# Substitutions at the interface of an antibody Fv with ribosomal protein bL21

The target was large ribosomal subunit protein bL21 from Thermus thermophilus: MFAIVKTGGKQYRVEPGLKLRVEKLDAEPGATVELPVLLLGGEKTVVGTPVVEGASVVAEVLGHGRGKKILVSKFKAKVQYRRKKGHRQPYTELLIKEIRG

The starting binder was an antibody Fv: VH: EVQLVQSGAEVKKPGASVKVSCKASGYTLTNSYIHWVRQAPGQGLEWIGGINTLLGTTKYRQKFQGRVTMTADTSTSTVYMELSSLRSEDTAVYYCARQTEIIIRYFLSRALGVWGQGTLVTVSS VL: DVQVTQSPSSLSASVGDRVTITCRSSQSRKYVTGKYGLSWYLHKPGKAPQLLIYEASKRASGVPDRFSGSGSGTDFTLTISSLQPEDFATYYCMQTVFNEYTFGQGTKVEIK

Co-folded model of the target and the binder:
């Protein structure tokens, strides 16, 4: 069984045991979170409207980090100006523990 | 707009069973989680359990495990709670309520937003 | 298991008074989003319970702004800034975790 979950404005296909990076959550490592379920998949598909009510994906917060540095370029008209700003997207790593329905 | 309408009051003897119905009006119960909550005279609100109307899965408070059965009939938009082996302590007003779920940024917010009018069950000798 | 304790169990107040009710929600797991399952209800005899506050602090539709909620973690508060005649009732906080619901014991607000 798998689920489609929503967090941080993005959707993810998950199943128990998956490690998943999501947009940073305000949560301590070791904490347990419940993620909203848009769809439950398996032998039959259950589609939410917009969520499958009562369903959740239970996950453990493993920790936080920042992604690889991404160059953000700014350009000025008619002058070559390359000012590269480092940007590293904050993320939370989750261990998917359980899909509840 | 959205309403839960419960069956009428019941008078039962100890040892009997009661089955209370909760019918949705203004929407269908194809994707809902319905809970049952009671209040005995002089007591607070007490959660009994709930049913996922799509999957038929149930969760009961431990003290009711073995005495309560919750079922759903989505074709009639009705859920039922049956409580067996009634005792005088089971005299109460029984409410059904619909779980409300809202996605708030990263998480769900859950509460009981829509309530039935209540059903008085009296258990007396 | 989740334990929910309200304080006080009852109080007497006059119309116009500021009323504060506290709720402590103890959870068996470290659950980051406890406030997202914390709600407050008003209940009068003969009527269905009415949702007042969800997500610890958000007013439900149609609820007057004299009602406010606050708190996070394990400690939450319902405040009625200026008590009205229709506010004499019993108030409950409730915590849900994994579709299990636990009510506090209630706080009866009575006319002084």
């Amino acid at each position: 069984m798998f689920a489609i979950v929503k967090t941080g404005g993005k959707q993810y296909r998950v199943e128990p045991g998956l490690k998943l990076r999501v947009e940073k959550l305000d949560a301590e490592p070791g904490a347990t979170v419940e993620l909203p379920v848009l769809l439950l998949g398996g032998e039959k598909t259950v589609v939410g409207t917009p969520v499958v009510e009562g369903a959740s994906v239970v996950a453990e917060v493993l920790g936080h980090g920042r992604g690889k540095k991404i160059l953000v370029s700014k350009f000025k008209a008619k002058v070559q100006y390359r000012r590269k700003k480092g940007h590293r997207q904050p993320y939370t790593e989750l261990l998917i523990k359980e899909i509840r329905g | 707009e959205v309403q839960l309408v419960q069956s009428g009051a019941e008078v039962k003897k100890p040892g009997a069973s009661v089955k209370v119905s909760c019918k949705a009006s203004g929407y269908t119960l194809t994707n809902s989680y319905i809970h049952w909550v009671r209040q005995a005279p002089g007591q607070g609100l007490e959660w009994i359990g709930g049913i996922n109307t799509l999957l038929g899965t149930t969760k009961y408070r431990q003290k009711f495990q073995g005495r309560v059965t919750m079922t759903a009939d989505t074709s009639t938009s009705t859920v039922y709670m049956e409580l067996s082996s009634l005792r005088s302590e089971d005299t109460a007003v029984y409410y059904c309520a619909r779980q409300t779920e809202i996605i708030i940024r990263y998480f769900l917010s859950r509460a009981l937003g829509v309530w039935g009018q209540g059903t008085l069950v009296t258990v007396s000798s | 298991d989740v334990q929910v304790t309200q304080s006080p169990s009852s109080l007497s107040a006059s119309v116009g008074d500021r009323v504060t009710i506290t709720c402590r929600s103890s959870q068996s797991r470290k659950y980051v989003t406890g406030k997202y399952g914390l709600s407050w209800y008003l209940h009068k005899p003969g009527k269905a319970p009415q949702l007042l506050i969800y997500e610890a602090s958000k007013r439900a539709s149609g609820v007057p702004d004299r009602f406010s909620g606050s708190g996070s973690g394990t400690d939450f508060t319902l405040t009625i800034s200026s008590l009205q005649p229709e506010d004499f009732a019993t108030y409950y906080c409730m915590q849900t975790v994994f579709n299990e619901y636990t009510f506090g014991q209630g706080t009866k607000v009575e006319i002084k």

The prefixes H: and L: mark the binder's heavy and light chains, each numbered sequentially, and unprefixed residues belong to the target. All structures and binding effects described here were computed rather than measured.

The site comprised a strand carrying Thr32, Val33 and Glu34, the nearby Leu25 and Pro36, a loop from Val46 to Ala55, and the C-terminal Arg100 and Gly101. CDR-H1 and CDR-H2 met the loop, CDR-L1 met the strand, and CDR-H3 and CDR-L3 reached both.

## CDR-H3 and the surrounding loops

In round 1, H:S32H + H:L108V + L:R29Y + L:F98G came out far behind the starting design in the prediction. The variant could not be placed reliably on the target. Glycine removed the L:Phe98 ring that had rested against Glu34, Val58 and Arg100, a plausible cost, although no substitution could be singled out.

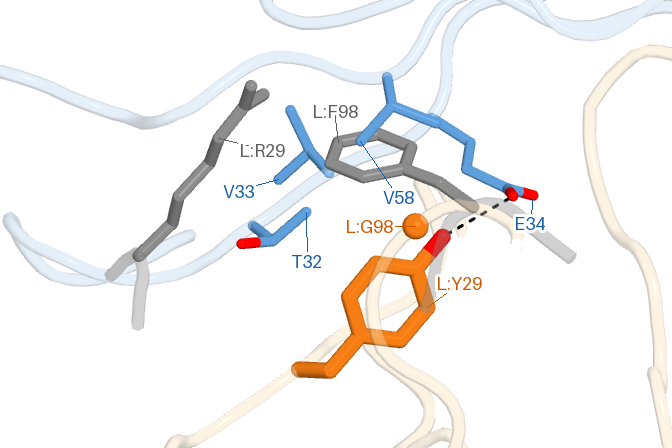
L:F98G and L:R29Y near Thr32, Glu34 and Val58, with the old binder laid onto the new pose, old side chains gray, new ones orange and target residues blue. Here and below, any dashes link polar atoms that lie close in one sampled model; some don't hold up in repeat predictions, and the text doesn't count them.

Round 2, H:R105P + H:F107Y + H:A111V, was predicted to improve binding slightly and became the running best. H:Phe107 had lain against Leu25 and Val33, whereas tyrosine only grazed Glu34. H:Pro105 remained peripheral, and H:Val111 had no stable contact. Elsewhere, H:Lys59 no longer sat near Arg100, so relief of charge repulsion may have helped.

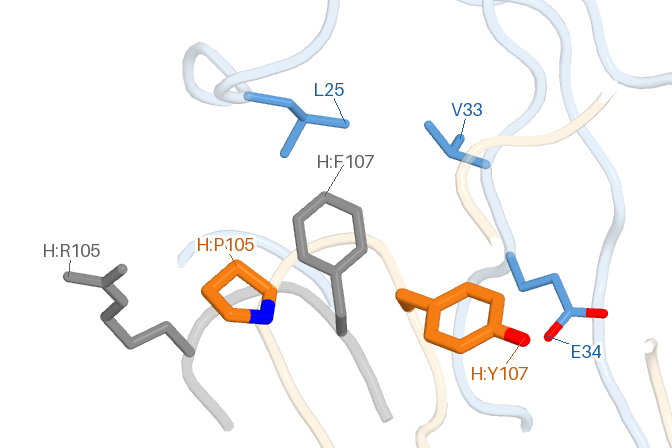
H:F107Y and H:R105P with Leu25, Val33 and Glu34.

The predicted effect of H:Y33H + H:L55Q in round 3 was negative. Histidine preserved the contact with Gly54. H:Leu55, however, had nestled among Leu40, Val46, Val52 and Gly101, and glutamine merely brushed the last of these. A polar amide probably suited this largely hydrophobic patch poorly.

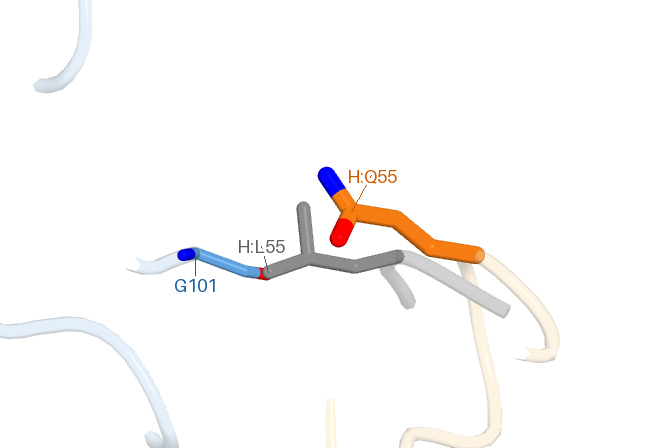
H:L55Q beside Gly101, with the old binder laid onto the new pose.

Round 4 combined H:S32K + H:E101H + H:Y107N + H:R110T and fell far behind in the prediction, with no dependable binding geometry. H:Glu101 had hydrogen-bonded to the Gly54 backbone, while H:Arg110 had formed a salt bridge with Glu34 and bonded to the Ala55 backbone. Removing these polar anchors was a possible cause.

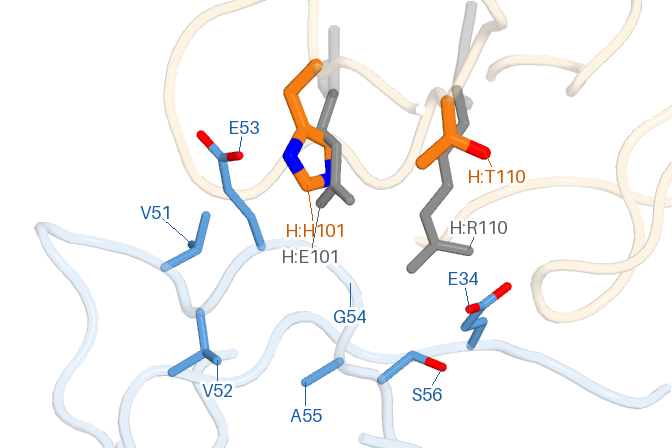
H:E101H and H:R110T with Glu34 and the stretch from Val51 to Ser56.

## The light-chain loops and their heavy-chain neighbours

In round 5, L:K30G + L:Y101L came out slightly ahead in the prediction and was carried forward. Where lysine had only skimmed Thr32, L:Gly30 made a main-chain hydrogen bond with it, perhaps helped by glycine's flexibility. Neither residue at L:101 engaged the target steadily.

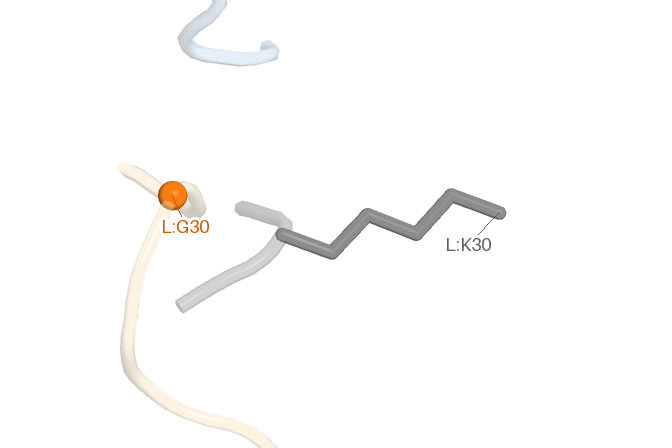
L:K30G, with the old binder laid onto the new pose and no target residue close enough to draw.

Round 6, H:S32D + H:Y107R + L:F98L, was predicted to impair binding. Leucine kept the contacts of L:Phe98 with Glu34 and Arg100 but lost Val58, and H:Arg107 made only glancing contacts. H:Asp32 placed an acid near Glu53, which may explain why that residue lost its salt bridge to H:Arg98.

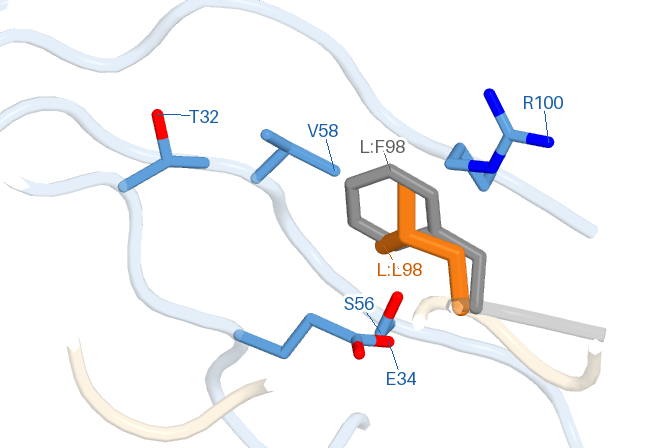
L:F98L with Glu34, Val58 and Arg100.

In round 7, H:G56D + L:G30K + L:Y31N + L:G34P had a slightly positive predicted effect, giving a new running best with lysine restored at L:30. The main-chain bond to Thr32 passed to L:Asn31, replacing the tyrosine's packing, while H:Asp56 and L:Pro34 made no lasting contact. Polar links to Glu53 and Ala55 were lost, so the contacts did not clearly explain the gain.

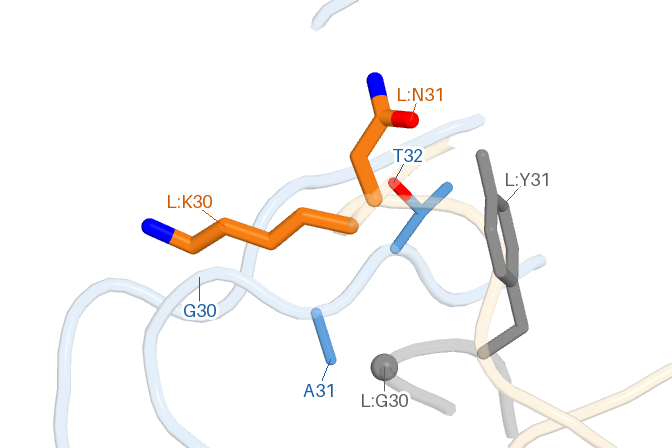
L:Y31N and L:G30K near the target's Gly30, Ala31 and Thr32, with the old binder laid onto the new pose.

H:S32A + H:I103V + H:Y106D + L:N31V came out behind in the prediction for round 8. H:Asp106 still met Leu25 but lacked the tyrosine's contact with Asp26 and its main-chain bond to Glu34, possibly because these acids repelled it. The shorter H:Val103 kept Pro36 but lost Val51, and L:Val31 gave up the bond to Thr32.

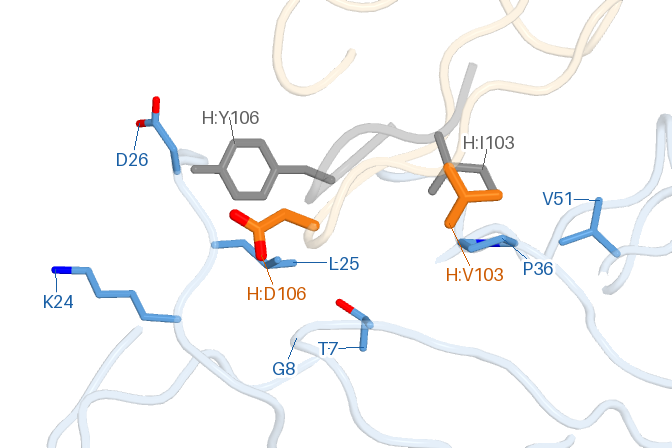
H:Y106D and H:I103V with Leu25, Asp26, Pro36 and Val51.

## The Glu53 loop and the Pro36 surface

Round 9, H:N31Y + H:L108Y, was predicted to impair binding greatly. H:Asn31 had hydrogen-bonded to Thr49 and the backbone of Val51 and Glu53, and tyrosine kept none of this network. H:Tyr108 retained Pro36 and added bonds to the backbone of Val37 and Ala55, which apparently did not compensate.

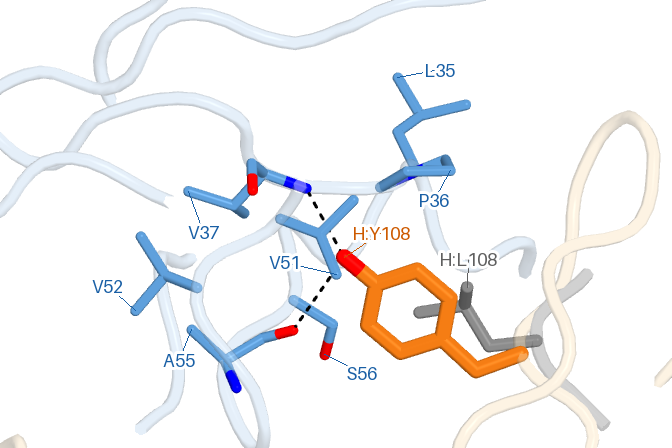
H:L108Y among Pro36, Val37, Ala55 and Ser56.

The predicted effect of round 10, H:N52L + L:K30H + L:N31W + L:N99Y, was strongly negative. Leucine could not reproduce the bond from H:Asn52 to the Glu53 backbone, and the H:Asn31 hydrogen bonds also disappeared. Although L:Trp31 made only faint contact, L:His30 gained bonds around Thr32, and L:Tyr99 reached Ser56 and the C-terminus. The lost asparagine bonds seemed to matter more than these additions.

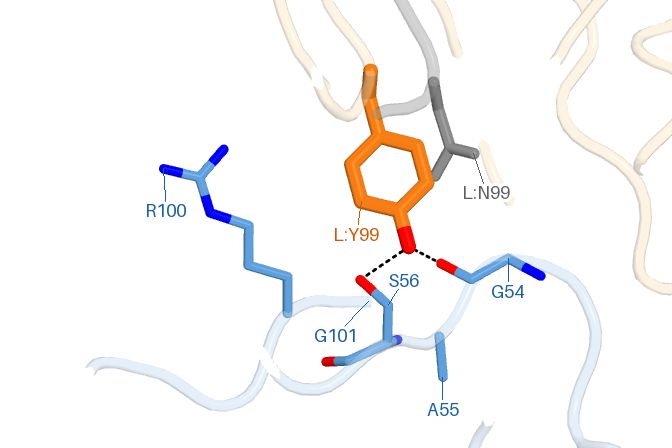
L:N99Y with Gly54, Ser56, Arg100 and Gly101.

In round 11, H:I104G + L:T33P was predicted to improve binding and became the running best. Neither position contacted the target steadily before or after. Nevertheless, H:Leu108 gained packing against Glu34 and H:Arg110 recovered its bond to Ala55, while H:Tyr33 left Gly54. Glycine widens the available backbone conformations and proline narrows them, so the benefit may have come through loop shape.

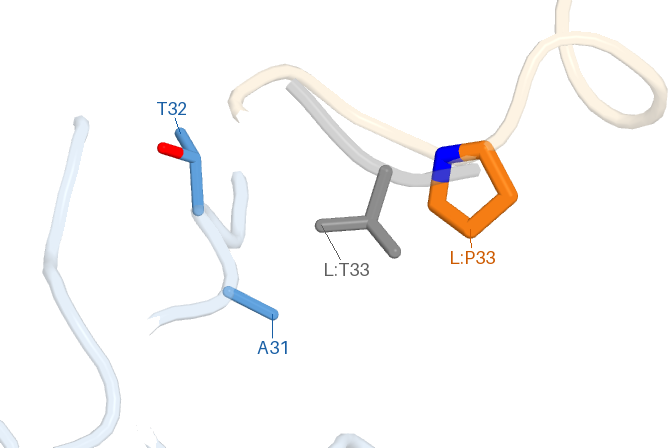
L:T33P near Ala31 and Thr32.

Round 12, H:Q99N + H:L108V, left predicted binding essentially unchanged and was not retained. Valine covered Glu34 and Pro36 as leucine had, and H:Asn99 stayed at the fringe of Glu53 and Gly54. A smaller aliphatic residue at H:108 thus appeared tolerable in this combination.

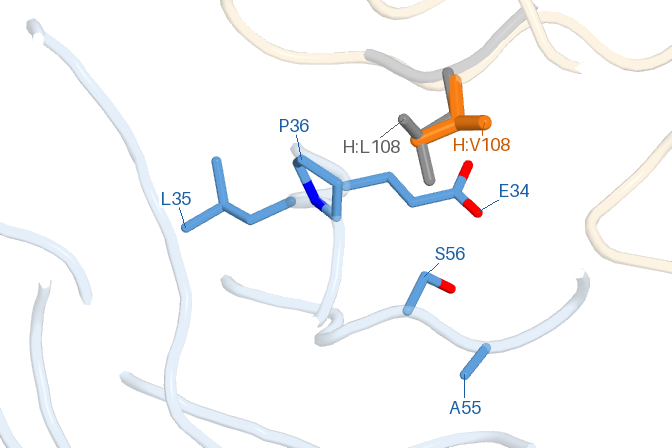
H:L108V with Glu34, Leu35 and Pro36.

H:I103M + H:L108Y, in round 13, came out far behind in the prediction. Methionine loosened the contact that isoleucine had made with Pro36. Tyrosine added hydrogen bonds to Glu34 and Ser56, but H:Leu54 and H:Leu55 both lost Val52. Together with round 9, this suggested that a bulky ring at H:108 disturbed the wider fit, although it was never tested alone.

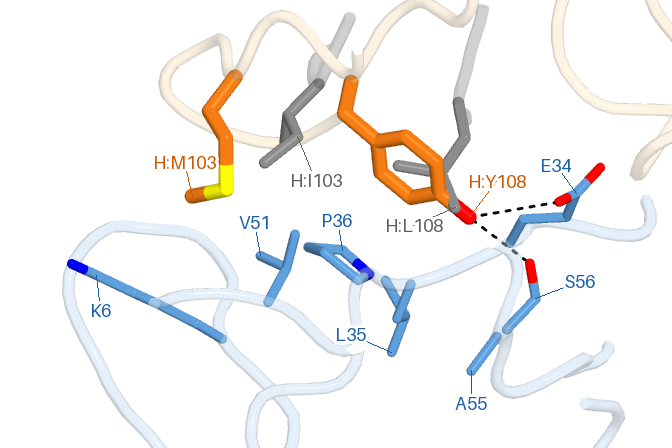
H:L108Y and H:I103M with Glu34, Pro36, Val51 and Ser56.

## The Glu34 strand and the flanking hydrophobic patches

The predicted effect of L:K30N + L:N31Y in round 14 was about neutral, and the running best stood. L:Asn30 lost the backbone bond to Thr32, while L:Tyr31 leaned on Thr32 and Glu34 and hydrogen-bonded to the latter. L:Phe98 lost its own Glu34 contact, so gains and losses may have cancelled.

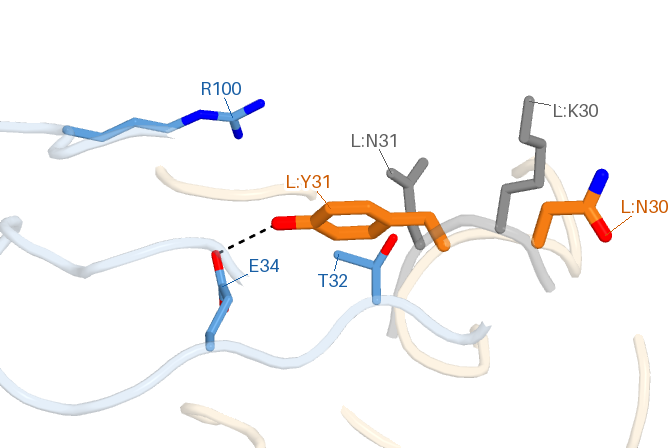
L:N31Y and L:K30N with Thr32, Glu34 and Arg100.

Round 15, H:N31W + H:S32N + L:F98E, was predicted to impair binding. Like tyrosine earlier, tryptophan abandoned the H:Asn31 network, while H:Asn32 remained marginal. L:Glu98 formed a salt bridge with Arg100, but it lost the packing against Glu34 and Val58 and approached the target's own Glu98, a likely source of repulsion.

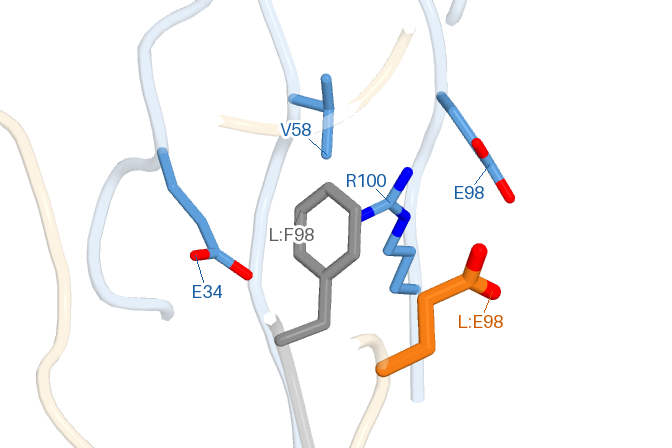
L:F98E with the target's Glu34, Val58, Glu98 and Arg100.

In round 16, H:L54P + H:Y107F + H:L108V + L:P33G had a strongly negative predicted effect. H:Pro54 kept Val46, but both it and H:Leu55 lost Val52. H:Phe107 preserved the main-chain bond to Glu34, H:Val108 held only Pro36, and L:Gly33 stayed off the target. Thinner packing or altered loop shape could have been responsible.

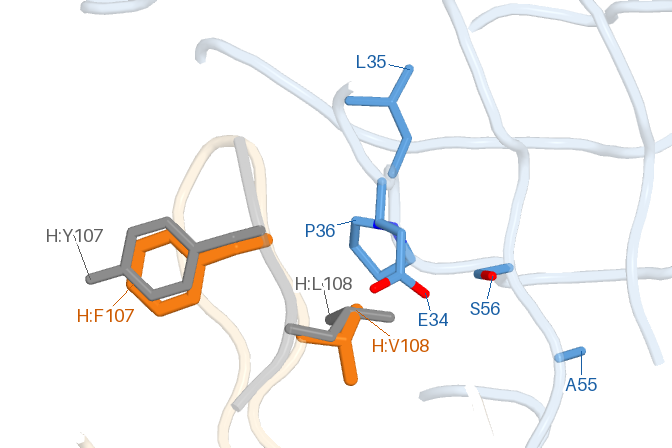
H:L108V and H:Y107F with Glu34, Pro36 and Ser56.

Round 17, H:Y107F + H:L108V + L:E100P, finished far behind in the prediction. The substituted positions kept their contacts, or in the case of L:100 still had none, and so offered no explanation. Elsewhere, H:Tyr106 lost Ala27 and H:Arg110 lost its bond to Ala55, hinting at an indirect shift of CDR-H3.

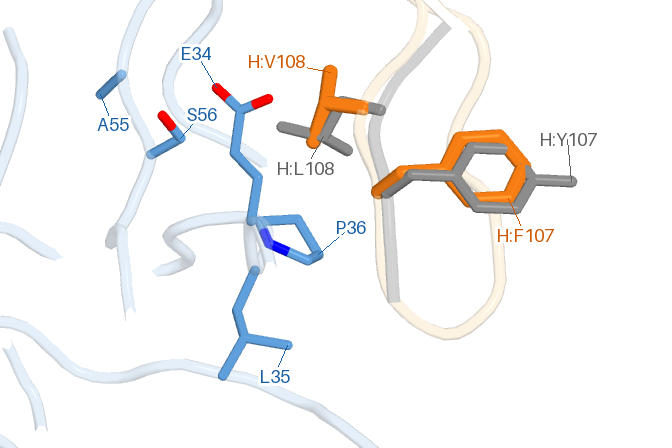
H:L108V and H:Y107F with Glu34, Pro36 and Ala55.

H:Y106R + H:Y107K + L:F98Q was predicted to impair binding severely in round 18. Both tyrosines had made main-chain bonds to Glu34, and H:Tyr106 had covered Leu25, Asp26, Ala27 and Val33. Arginine kept only Leu25, reaching instead to Glu23 and Lys24, while lysine disengaged. L:Gln98 held Arg100 alone. The new polar contacts seemed a poor exchange for strand pairing and aromatic packing.

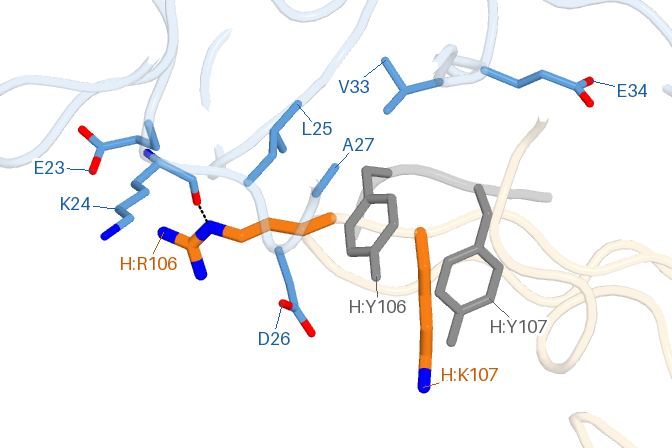
H:Y106R and H:Y107K with Glu23, Leu25, Val33 and Glu34.

In round 19, H:L55F + L:F98Y came out far behind in the prediction. Both residues kept their packing partners, although H:Leu54 lost Val52 and H:Tyr106 lost Ala27. The larger side chains may have strained a close fit, but the contacts did not account for so large an effect.

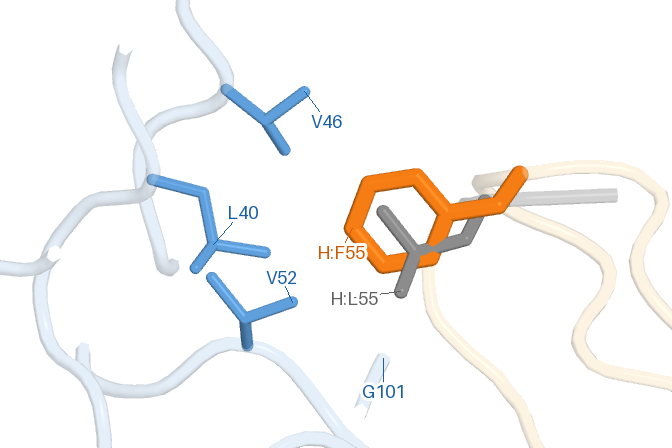
H:L55F among Leu40, Val46, Val52 and Gly101.

## The interface as a whole

The best design arose in round 11 and came out far ahead of the start in the prediction, with a confidently modelled interface. It carried H:G56D + H:I104G + H:R105P + H:F107Y + H:A111V + L:Y31N + L:T33P + L:G34P + L:Y101L.

Its sequence was: VH: EVQLVQSGAEVKKPGASVKVSCKASGYTLTNSYIHWVRQAPGQGLEWIGGINTLLDTTKYRQKFQGRVTMTADTSTSTVYMELSSLRSEDTAVYYCARQTEIIGPYYLSRVLGVWGQGTLVTVSS VL: DVQVTQSPSSLSASVGDRVTITCRSSQSRKNVPPKYGLSWYLHKPGKAPQLLIYEASKRASGVPDRFSGSGSGTDFTLTISSLQPEDFATYYCMQTVFNELTFGQGTKVEIK

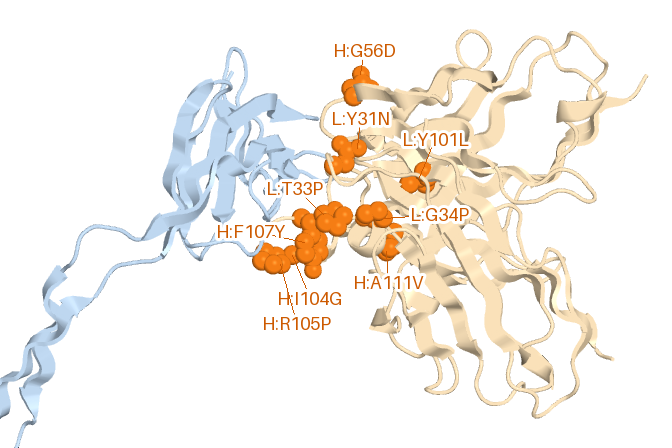
The whole complex, with the target pale blue, the binder pale orange and side chains that differ from the start as orange spheres.

Because substitutions always came in groups, preferences at single positions remain inferences. The predictions favored small amides at H:31 and H:52 to bond with the Glu53 loop, and leucines at H:54 and H:55 for the patch around Val46 and Val52. In CDR-H3 they favored aliphatic H:Ile103 and H:Leu108 over Pro36, tyrosines at H:106 and H:107 paired with the Glu34 backbone, and the polar anchors H:Glu101 and H:Arg110. At L:98 they favored phenylalanine, spanning Glu34, Val58 and Arg100.

Designs fared worse in the predictions when they placed aromatic rings at H:31, H:55 or H:108, put charges at H:106 or H:107, or replaced L:Phe98, even where new hydrogen bonds appeared. The predicted gains came from keeping the central contacts while adjusting nearby loop positions, often with glycine or proline at sites that had little direct contact with the target.